A minibinder for a fatty-acid-binding protein of the Pieridae

An arginine projects from a β-strand into a site lined with phenylalanines and leucines. It belongs to the target, a cytosolic fatty-acid-binding domain protein from Pieridae butterflies. The binder is a helical protein of 88 residues. All structures and changes in binding described here come from computation, not experiment.

Target sequence: MDFLGKIYKLDRSENFEEFLASLNLPEDKIAQIKIKTSQTLTKEGDNYVLTTILPDGKKEMKFQSGVEFDEKVSPEVTAKTTFTVSGNKVTQKQTFDDGKTINYVREFTADTLKVTLTSSFWDGTAVRYYVAE

Starting binder: MSYLEIILLFSGDYEFLAELVYMLERLVNRGNLTEQIRMLVKELKSFFKFEAEEMGSKEAKEYAEMLEKIEKKYDKLLRKRRKKKKKQ

The two are predicted to dock like this:
Amino acid sequence: MDFLGKIYKLDRSENFEEFLASLNLPEDKIAQIKIKTSQTLTKEGDNYVLTTILPDGKKEMKFQSGVEFDEKVSPEVTAKTTFTVSGNKVTQKQTFDDGKTINYVREFTADTLKVTLTSSFWDGTAVRYYVAE
Amino acid sequence: MSYLEIILLFSGDYEFLAELVYMLERLVNRGNLTEQIRMLVKELKSFFKFEAEEMGSKEAKEYAEMLEKIEKKYDKLLRKRRKKKKKQ
Repeated sequence: MDFLGKIYKLDRSENFEEFLASLNLPEDKIAQIKIKTSQTLTKEGDNYVLTTILPDGKKEMKFQSGVEFDEKVSPEVTAKTTFTVSGNKVTQKQTFDDGKTINYVREFTADTLKVTLTSSFWDGTAVRYYVAE
Repeated sequence: MSYLEIILLFSGDYEFLAELVYMLERLVNRGNLTEQIRMLVKELKSFFKFEAEEMGSKEAKEYAEMLEKIEKKYDKLLRKRRKKKKKQ
């Protein structure tokens, strides 16, 4: 409840270098880019809206807890996606046509949002830390 | 594993994807013309074009345009490399 409607701005990230190394590209250096996104979660009855905020745009994703829907992630790819809301923890599972999965775990506090990403095709984890504005 | 699936793992993380765009630009400018680089450029361009249309985002549009230029440069450099090899 106390986290709904708050804006959480990206603060820092973990495991970029490990993920990049897993791609086996011939270059391993990344120039740091300072664009910062924000996320907010709102609720209207049984309907949730997760909004990703960019400097001059936004992306809204509407869902009901435990209800699978078709999430269009690119012009060519749609995932079967289920969000599950349990207290201050929001889990998002995407399942793709080939059986591969991506999992996001969002853990909200009054001051922070931690997003942990895992998948069926990479044995590492990636973490994003957000701070309430 | 599809490169699109890798991009989708970080699809809500524009900072990471932007860093990847600049890395790919450097790799192509240095003449690194691997299949992995070509497929990443293609898939990132498709992703940012989609995001620009869905969000109306100036940043997503600019990254898509940058990737279009990287793609054209990659293809041009590869064609030149193949022509030099045939002449030898």

Each candidate makes substitutions in the best design so far, initially the starting binder, and is compared with it. Substitutions carry forward only where stated.

1. Leu9Ala/Ser11Thr alters a leucine lying against target Phe19, Ile102 and Leu117, and a serine grazing target Tyr104. Predicted binding is far weaker, and no reliable pose emerges. Alanine probably leaves the hydrophobic patch underfilled, although the threonine may contribute.

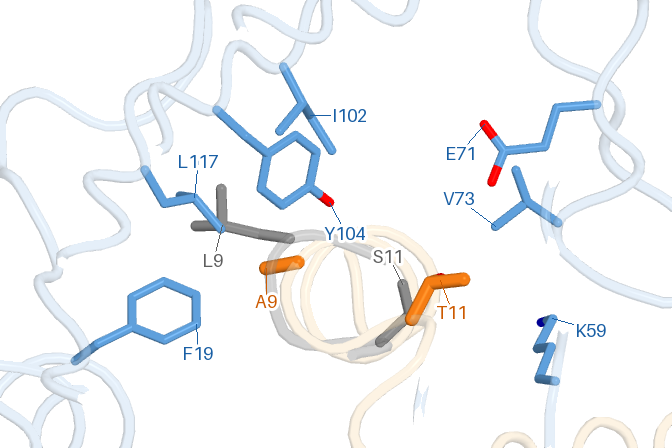
Leu9Ala/Ser11Thr near target Phe19, Ile102 and Tyr104, with old side chains gray, new ones orange and target residues blue. Here and below, any dashes link polar atoms that lie close in one sampled model; some don't hold up in repeat predictions, and the text doesn't count them.

2. Glu5Pro/Phe10Ile replaces a glutamate salt-bridged to target Lys100 and a ring touching target Phe19. The candidate scores far below the starting binder and cannot be placed with confidence. Proline may distort the first helix, compounding the removal of a charge and an aromatic ring.

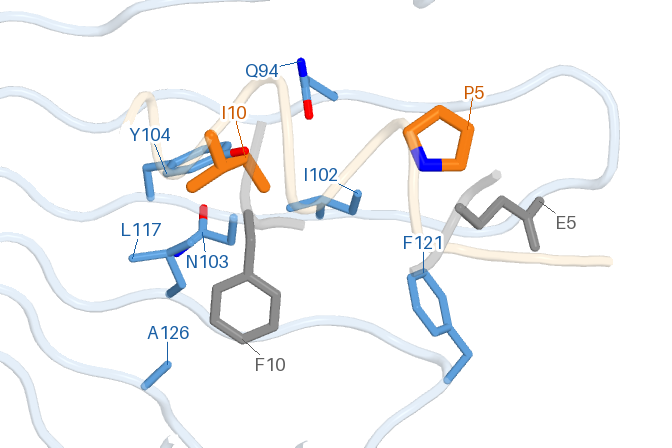
Glu5Pro/Phe10Ile laid onto the earlier design's pose, near target Ile102, Leu117 and Phe121.

3. Arg26Lys exchanges an arginine hydrogen-bonded to the backbone of target Lys29. Predicted affinity is essentially unchanged. The lysine rests against target Ile30 instead, suggesting that the hydrogen bond is replaceable.

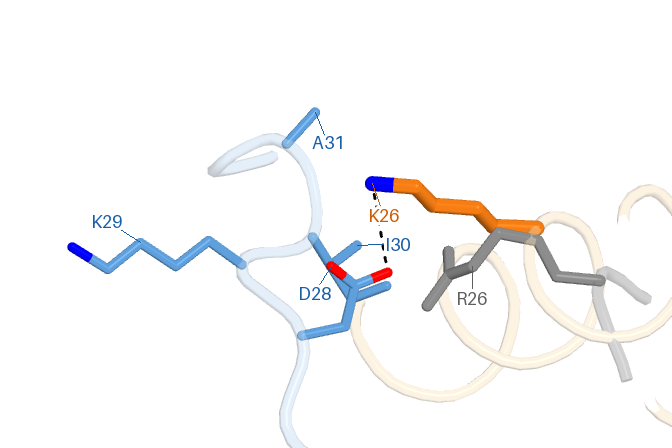
Arg26Lys beside target Lys29 and Ile30.

4. Asn32Val/Phe50Tyr changes an asparagine touching target Pro26 and a ring lying along target Lys72 to Pro75. The pair is predicted to weaken binding, and the pose is uncertain. The added hydroxyl may fit poorly, but its effect cannot be separated from the valine's.

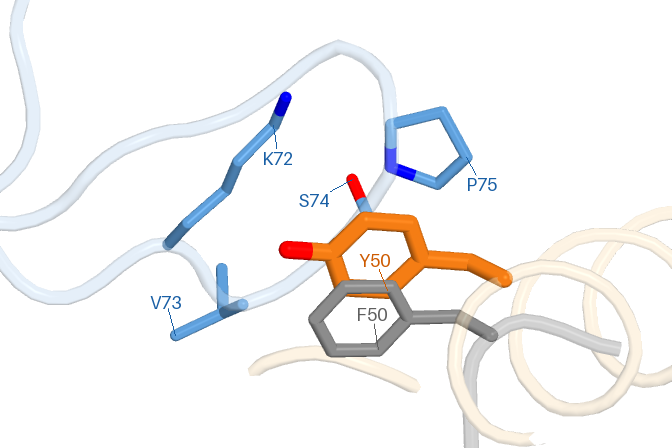
Phe50Tyr beside target Lys72, Val73, Ser74 and Pro75.

5. Gly12Ile/Ala18Val/Ile37Phe enlarges three residues: the glycine has no steady partner, the alanine brushes target Ile33, and the isoleucine skims target Leu25 and Pro26. Predicted affinity falls. Crowding is plausible, though there is no dependable pose to show it.

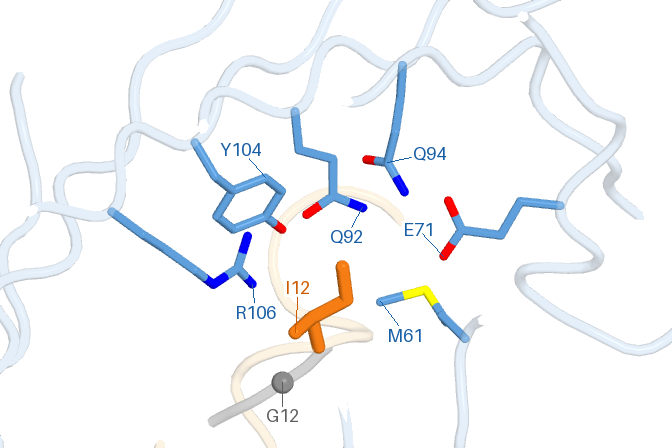
Gly12Ile near target Gln94, Tyr104 and Arg106.

6. Met1Arg/Glu59Lys replaces a methionine on target Phe121 and a glutamate against target Ile35 and Pro55, near the like-charged Asp56. The candidate scores about level with the starting binder. Arg1 finds no steady partner, while Lys59 makes a backbone hydrogen bond to target Asp56. Relief of repulsion may offset lost packing.

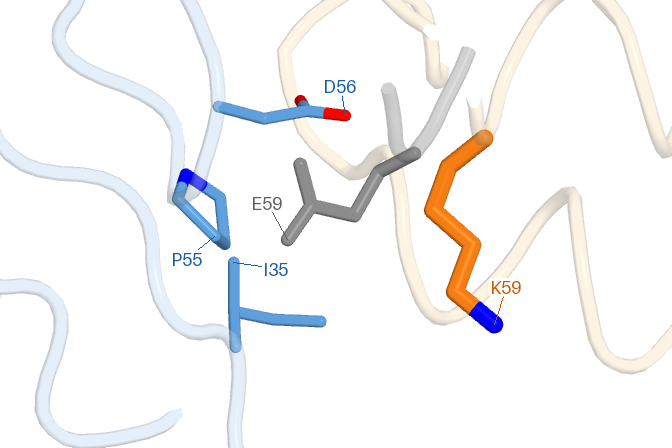
Glu59Lys beside target Ile35, Pro55 and Asp56.

7. Ile6Glu/Gln36Asp puts acids in place of an isoleucine contacting target Phe19 and Leu23 and a glutamine just reaching target Leu25. The candidate is predicted to bind far worse, with no trustworthy pose. The cost of burying charge against hydrocarbon is a likely cause.

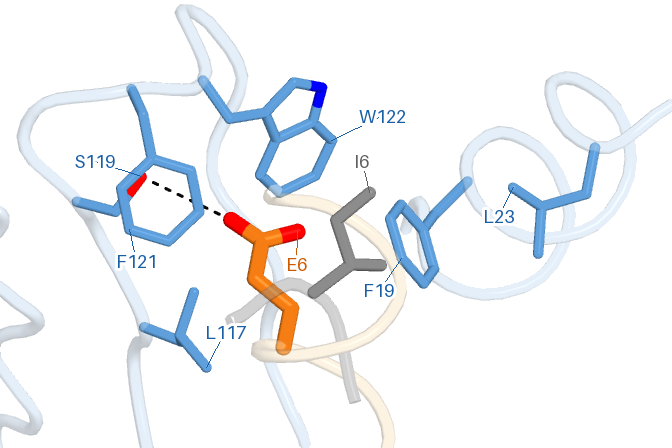
Ile6Glu near target Phe19, Leu23 and Phe121.

8. Phe50Leu/Glu51Asp trims the ring along target Lys72 to Pro75 and shortens the acid paired with target Lys59. Predicted binding is weaker, and the binder's placement is unresolved. Either smaller side chain may fall short of its partners.

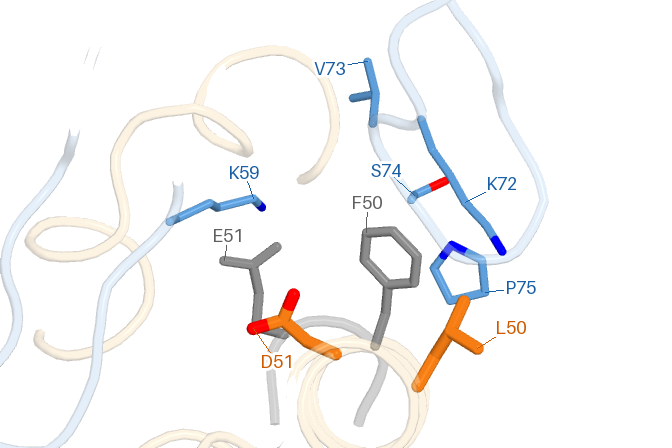
Phe50Leu/Glu51Asp near target Lys59, Val73 and Pro75.

9. Met55Phe replaces a methionine touching target Leu54, Lys58 and Lys59. Predicted affinity rises, and the substitution is kept. Of those partners the ring retains only Lys59, so its contacts alone do not explain the gain. A stiffer side chain may lie more favorably along the lysine's hydrocarbon stem.

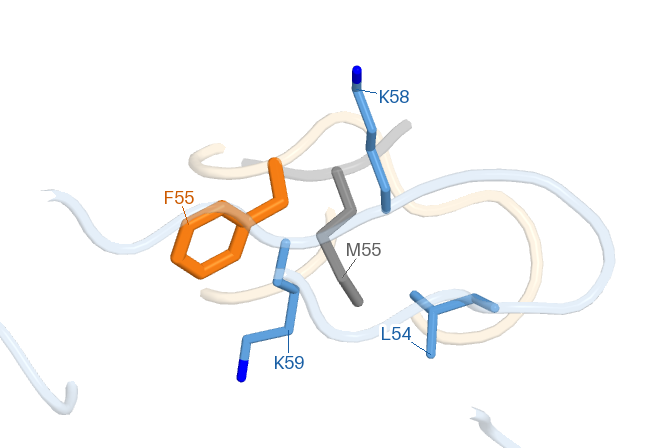
Met55Phe beside target Leu54, Lys58 and Lys59.

10. Leu27Asn/Asn29Glu/Glu59Ile alters a leucine on target Pro26, an asparagine without steady contact and a glutamate on target Pro55. The candidate is predicted to bind better, and all three carry forward. Asn27 hydrogen-bonds to the backbone of target Glu27, and binder Glu29 stays free. Ile59 meets target Ile35 and Leu54 and makes a backbone hydrogen bond to Asp56. Both the polar bonds and the nonpolar packing may help.

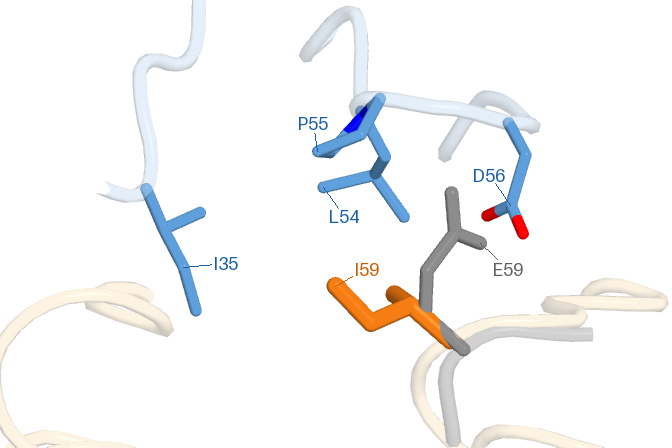
Glu59Ile among target Ile35, Leu54, Pro55 and Asp56.

11. Glu15Asp shortens an acid that touches target Leu10 and Ile35 and hydrogen-bonds to Thr37. The candidate scores below the best design so far. The aspartate settles against target Lys34 and Ile35, bonding to the latter's backbone. Glutamate's extra methylene apparently provides the reach to Thr37.

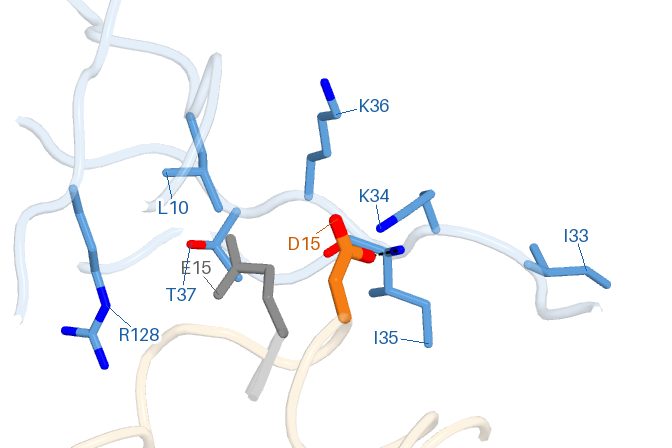
Glu15Asp near target Leu10, Lys34, Ile35 and Thr37.

12. Met1Ser/Tyr14Phe changes a methionine against target Phe19 and Phe121 and a tyrosine on target Leu54. Predicted affinity falls. Phe14 keeps the leucine contact, while Ser1 has no steady partner. Since candidate 6 loses the methionine without net cost, the missing hydroxyl may matter, but neither substitution is tested alone.

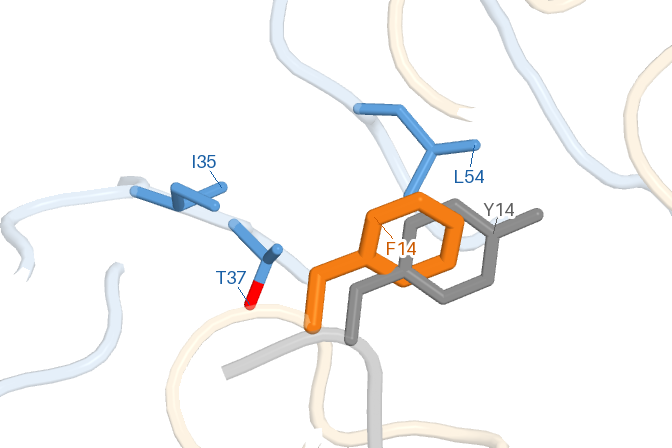
Tyr14Phe near target Ile35, Thr37 and Leu54.

13. Met23Ile/Ser57Leu replaces a methionine contacting target Leu20, Leu25 and Asp28 and a loop serine grazing target Leu54. Together they are predicted to strengthen binding, and both are retained. Ile23 stays on target Leu20 and Asp28, while Leu57 spreads over target Leu54, Gly57 and Lys58, plausibly burying surface that serine leaves open.

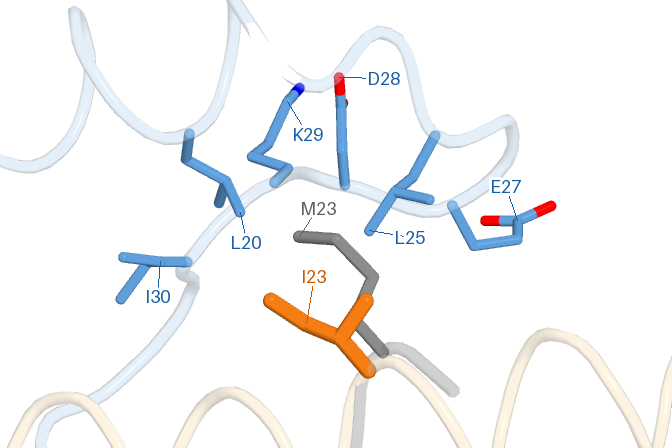
Met23Ile near target Leu20, Leu25 and Asp28.

14. Gln36Lys/Glu51Gln alters a glutamine that now touches target Leu25 and bonds to the Leu23 backbone, and the glutamate salt-bridged to target Lys59. Predicted binding is stronger, so both carry forward. Lys36 preserves the glutamine's contacts, and Gln51 hydrogen-bonds to target Lys59. New links elsewhere may contribute, from binder Gly12 to target Tyr104 and from binder Arg26 to target Glu27.

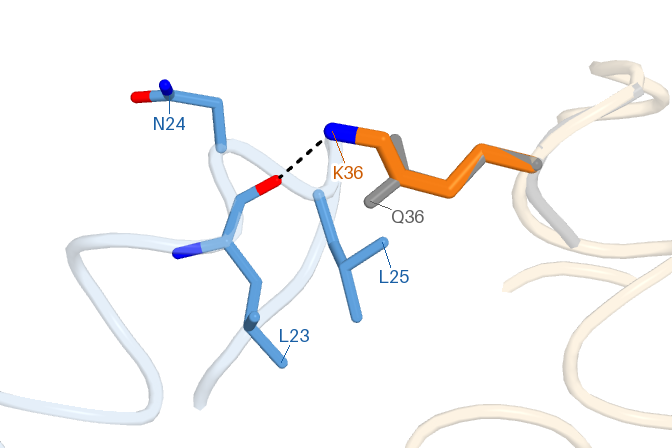
Gln36Lys beside target Leu23, Asn24 and Leu25.

15. Asp13Asn/Glu15Asp/Val21Ala changes the aspartate paired with target Arg128, the glutamate bonded to target Thr37 and a valine with no steady contact. Predicted affinity holds about steady. Asn13 hydrogen-bonds to the arginine while Asp15 takes over the salt bridge, which may explain why the shorter acid is tolerated here.

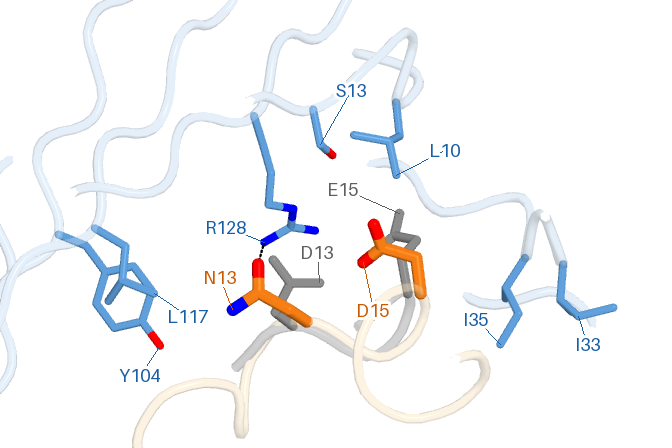
Glu15Asp/Asp13Asn near target Leu10 and Arg128.

16. Gln51His/Leu57Ser replaces the glutamine bonded to target Lys59 and the leucine covering target Leu54 and Lys58. The candidate is predicted to bind worse. Both new residues only brush the target, so the lost hydrogen bond, the lost packing or both are probably responsible.

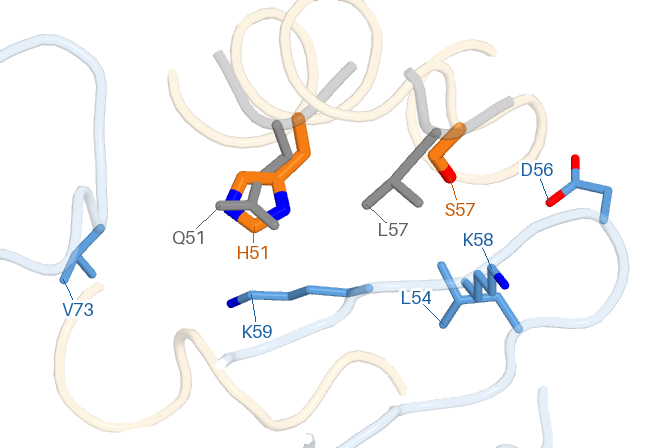
Leu57Ser/Gln51His near target Leu54, Lys58 and Lys59.

17. Ile6Tyr/Asp13Leu/Asn32Ile alters the isoleucine on target Phe19 and Leu23, the aspartate paired with target Arg128 and the asparagine on target Pro26. Predicted affinity falls sharply. Tyr6 and Ile32 keep those partners, and the tyrosine adds a bond to the backbone of target Ser22. Leu13 lies against the arginine without balancing its charge, the likeliest source of the loss.

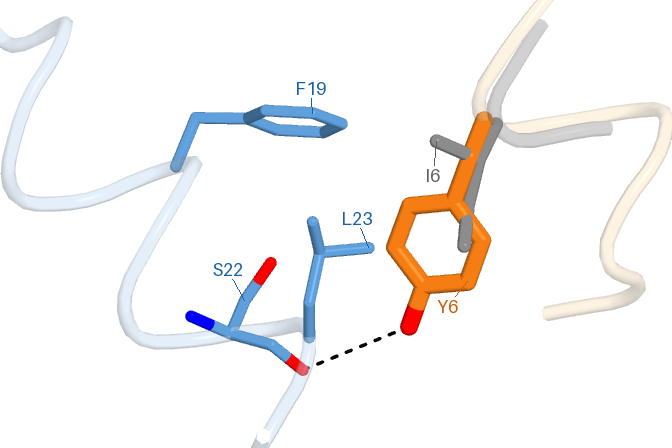
Ile6Tyr beside target Phe19, Ser22 and Leu23.

18. Asp13Asn/Leu57Ser changes the aspartate touching target Phe16 and Arg128, and the leucine on target Leu54 and Lys58. The candidate scores far below the best design so far. Asn13 contacts the arginine without a salt bridge, and Ser57 hardly reaches the target. Unlike in candidate 15, no other acid steps in, which probably compounds the lost packing.

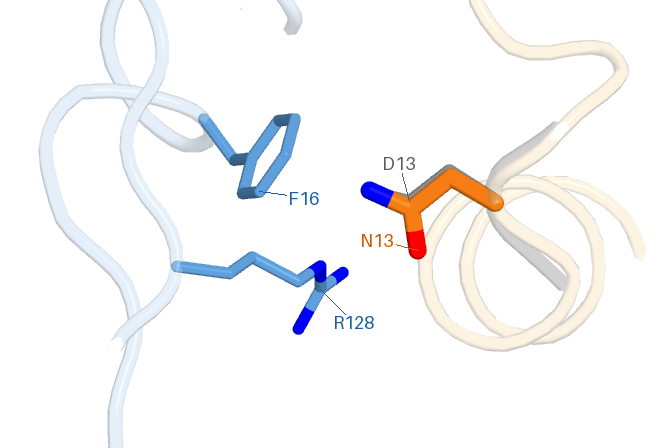
Asp13Asn beside target Phe16 and Arg128.

19. Ser11Gln/Asn32His replaces a serine loosely touching target Lys59, Val73, Gln94 and Tyr104, and the asparagine on target Pro26. Predicted binding is much the same. Gln11 meets target Val73 and bonds to Gln94, while His32 stays on the proline. Lost hydrogen bonds to target Tyr104 and Lys59 may cancel the gains.

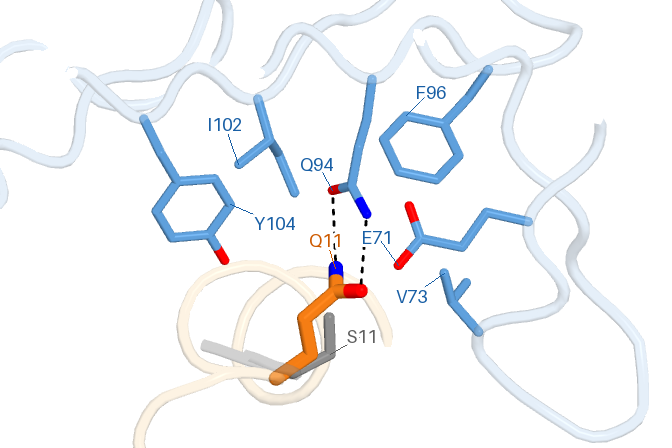
Ser11Gln near target Val73, Gln94 and Tyr104.

The best design overall is candidate 14, which carries Met23Ile/Leu27Asn/Asn29Glu/Gln36Lys/Glu51Gln/Met55Phe/Ser57Leu/Glu59Ile. It is predicted to bind far better than the starting binder, and its interface is modelled with confidence.

Final binder: MSYLEIILLFSGDYEFLAELVYILERNVERGNLTEKIRMLVKELKSFFKFQAEEFGLKIAKEYAEMLEKIEKKYDKLLRKRRKKKKKQ

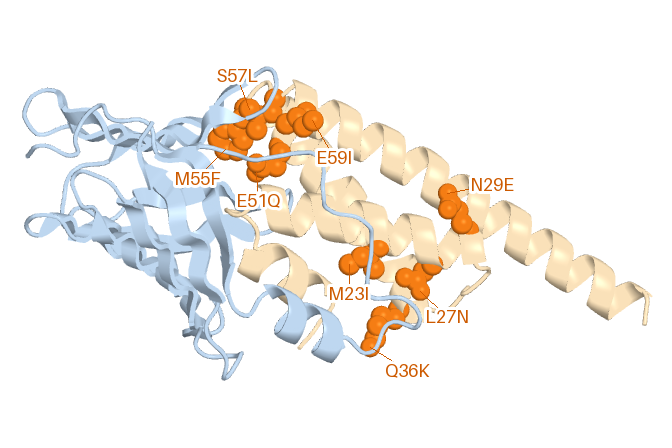
The final complex, with the target pale blue, the binder pale orange and side chains that differ from the start as orange spheres.

The predictions favor a binder that offers target Arg128 an acid, supplied here by Asp13, with Glu15 alongside to reach target Thr37. Binder Ile6, Leu9 and Phe10 provide hydrophobic bulk for the patch around target Phe19, and binder Phe50 covers target Lys72 to Pro75. Phenylalanine is preferred to methionine at binder position 55, the only gain traced to a single substitution.

Evidence from combined substitutions favors nonpolar residues at binder positions 57 and 59 against target Leu54, and at 23 against target Leu20. It also supports hydrogen-bonding side chains at 27 and 36 for the target backbone, and at 51 for target Lys59. The predictions disfavor leaving the arginine without a counter-charge, putting an acid into the hydrophobic patch or a proline into the first helix, shrinking binder residues 9, 50 or 57, and enlarging 12, 18 and 37 together.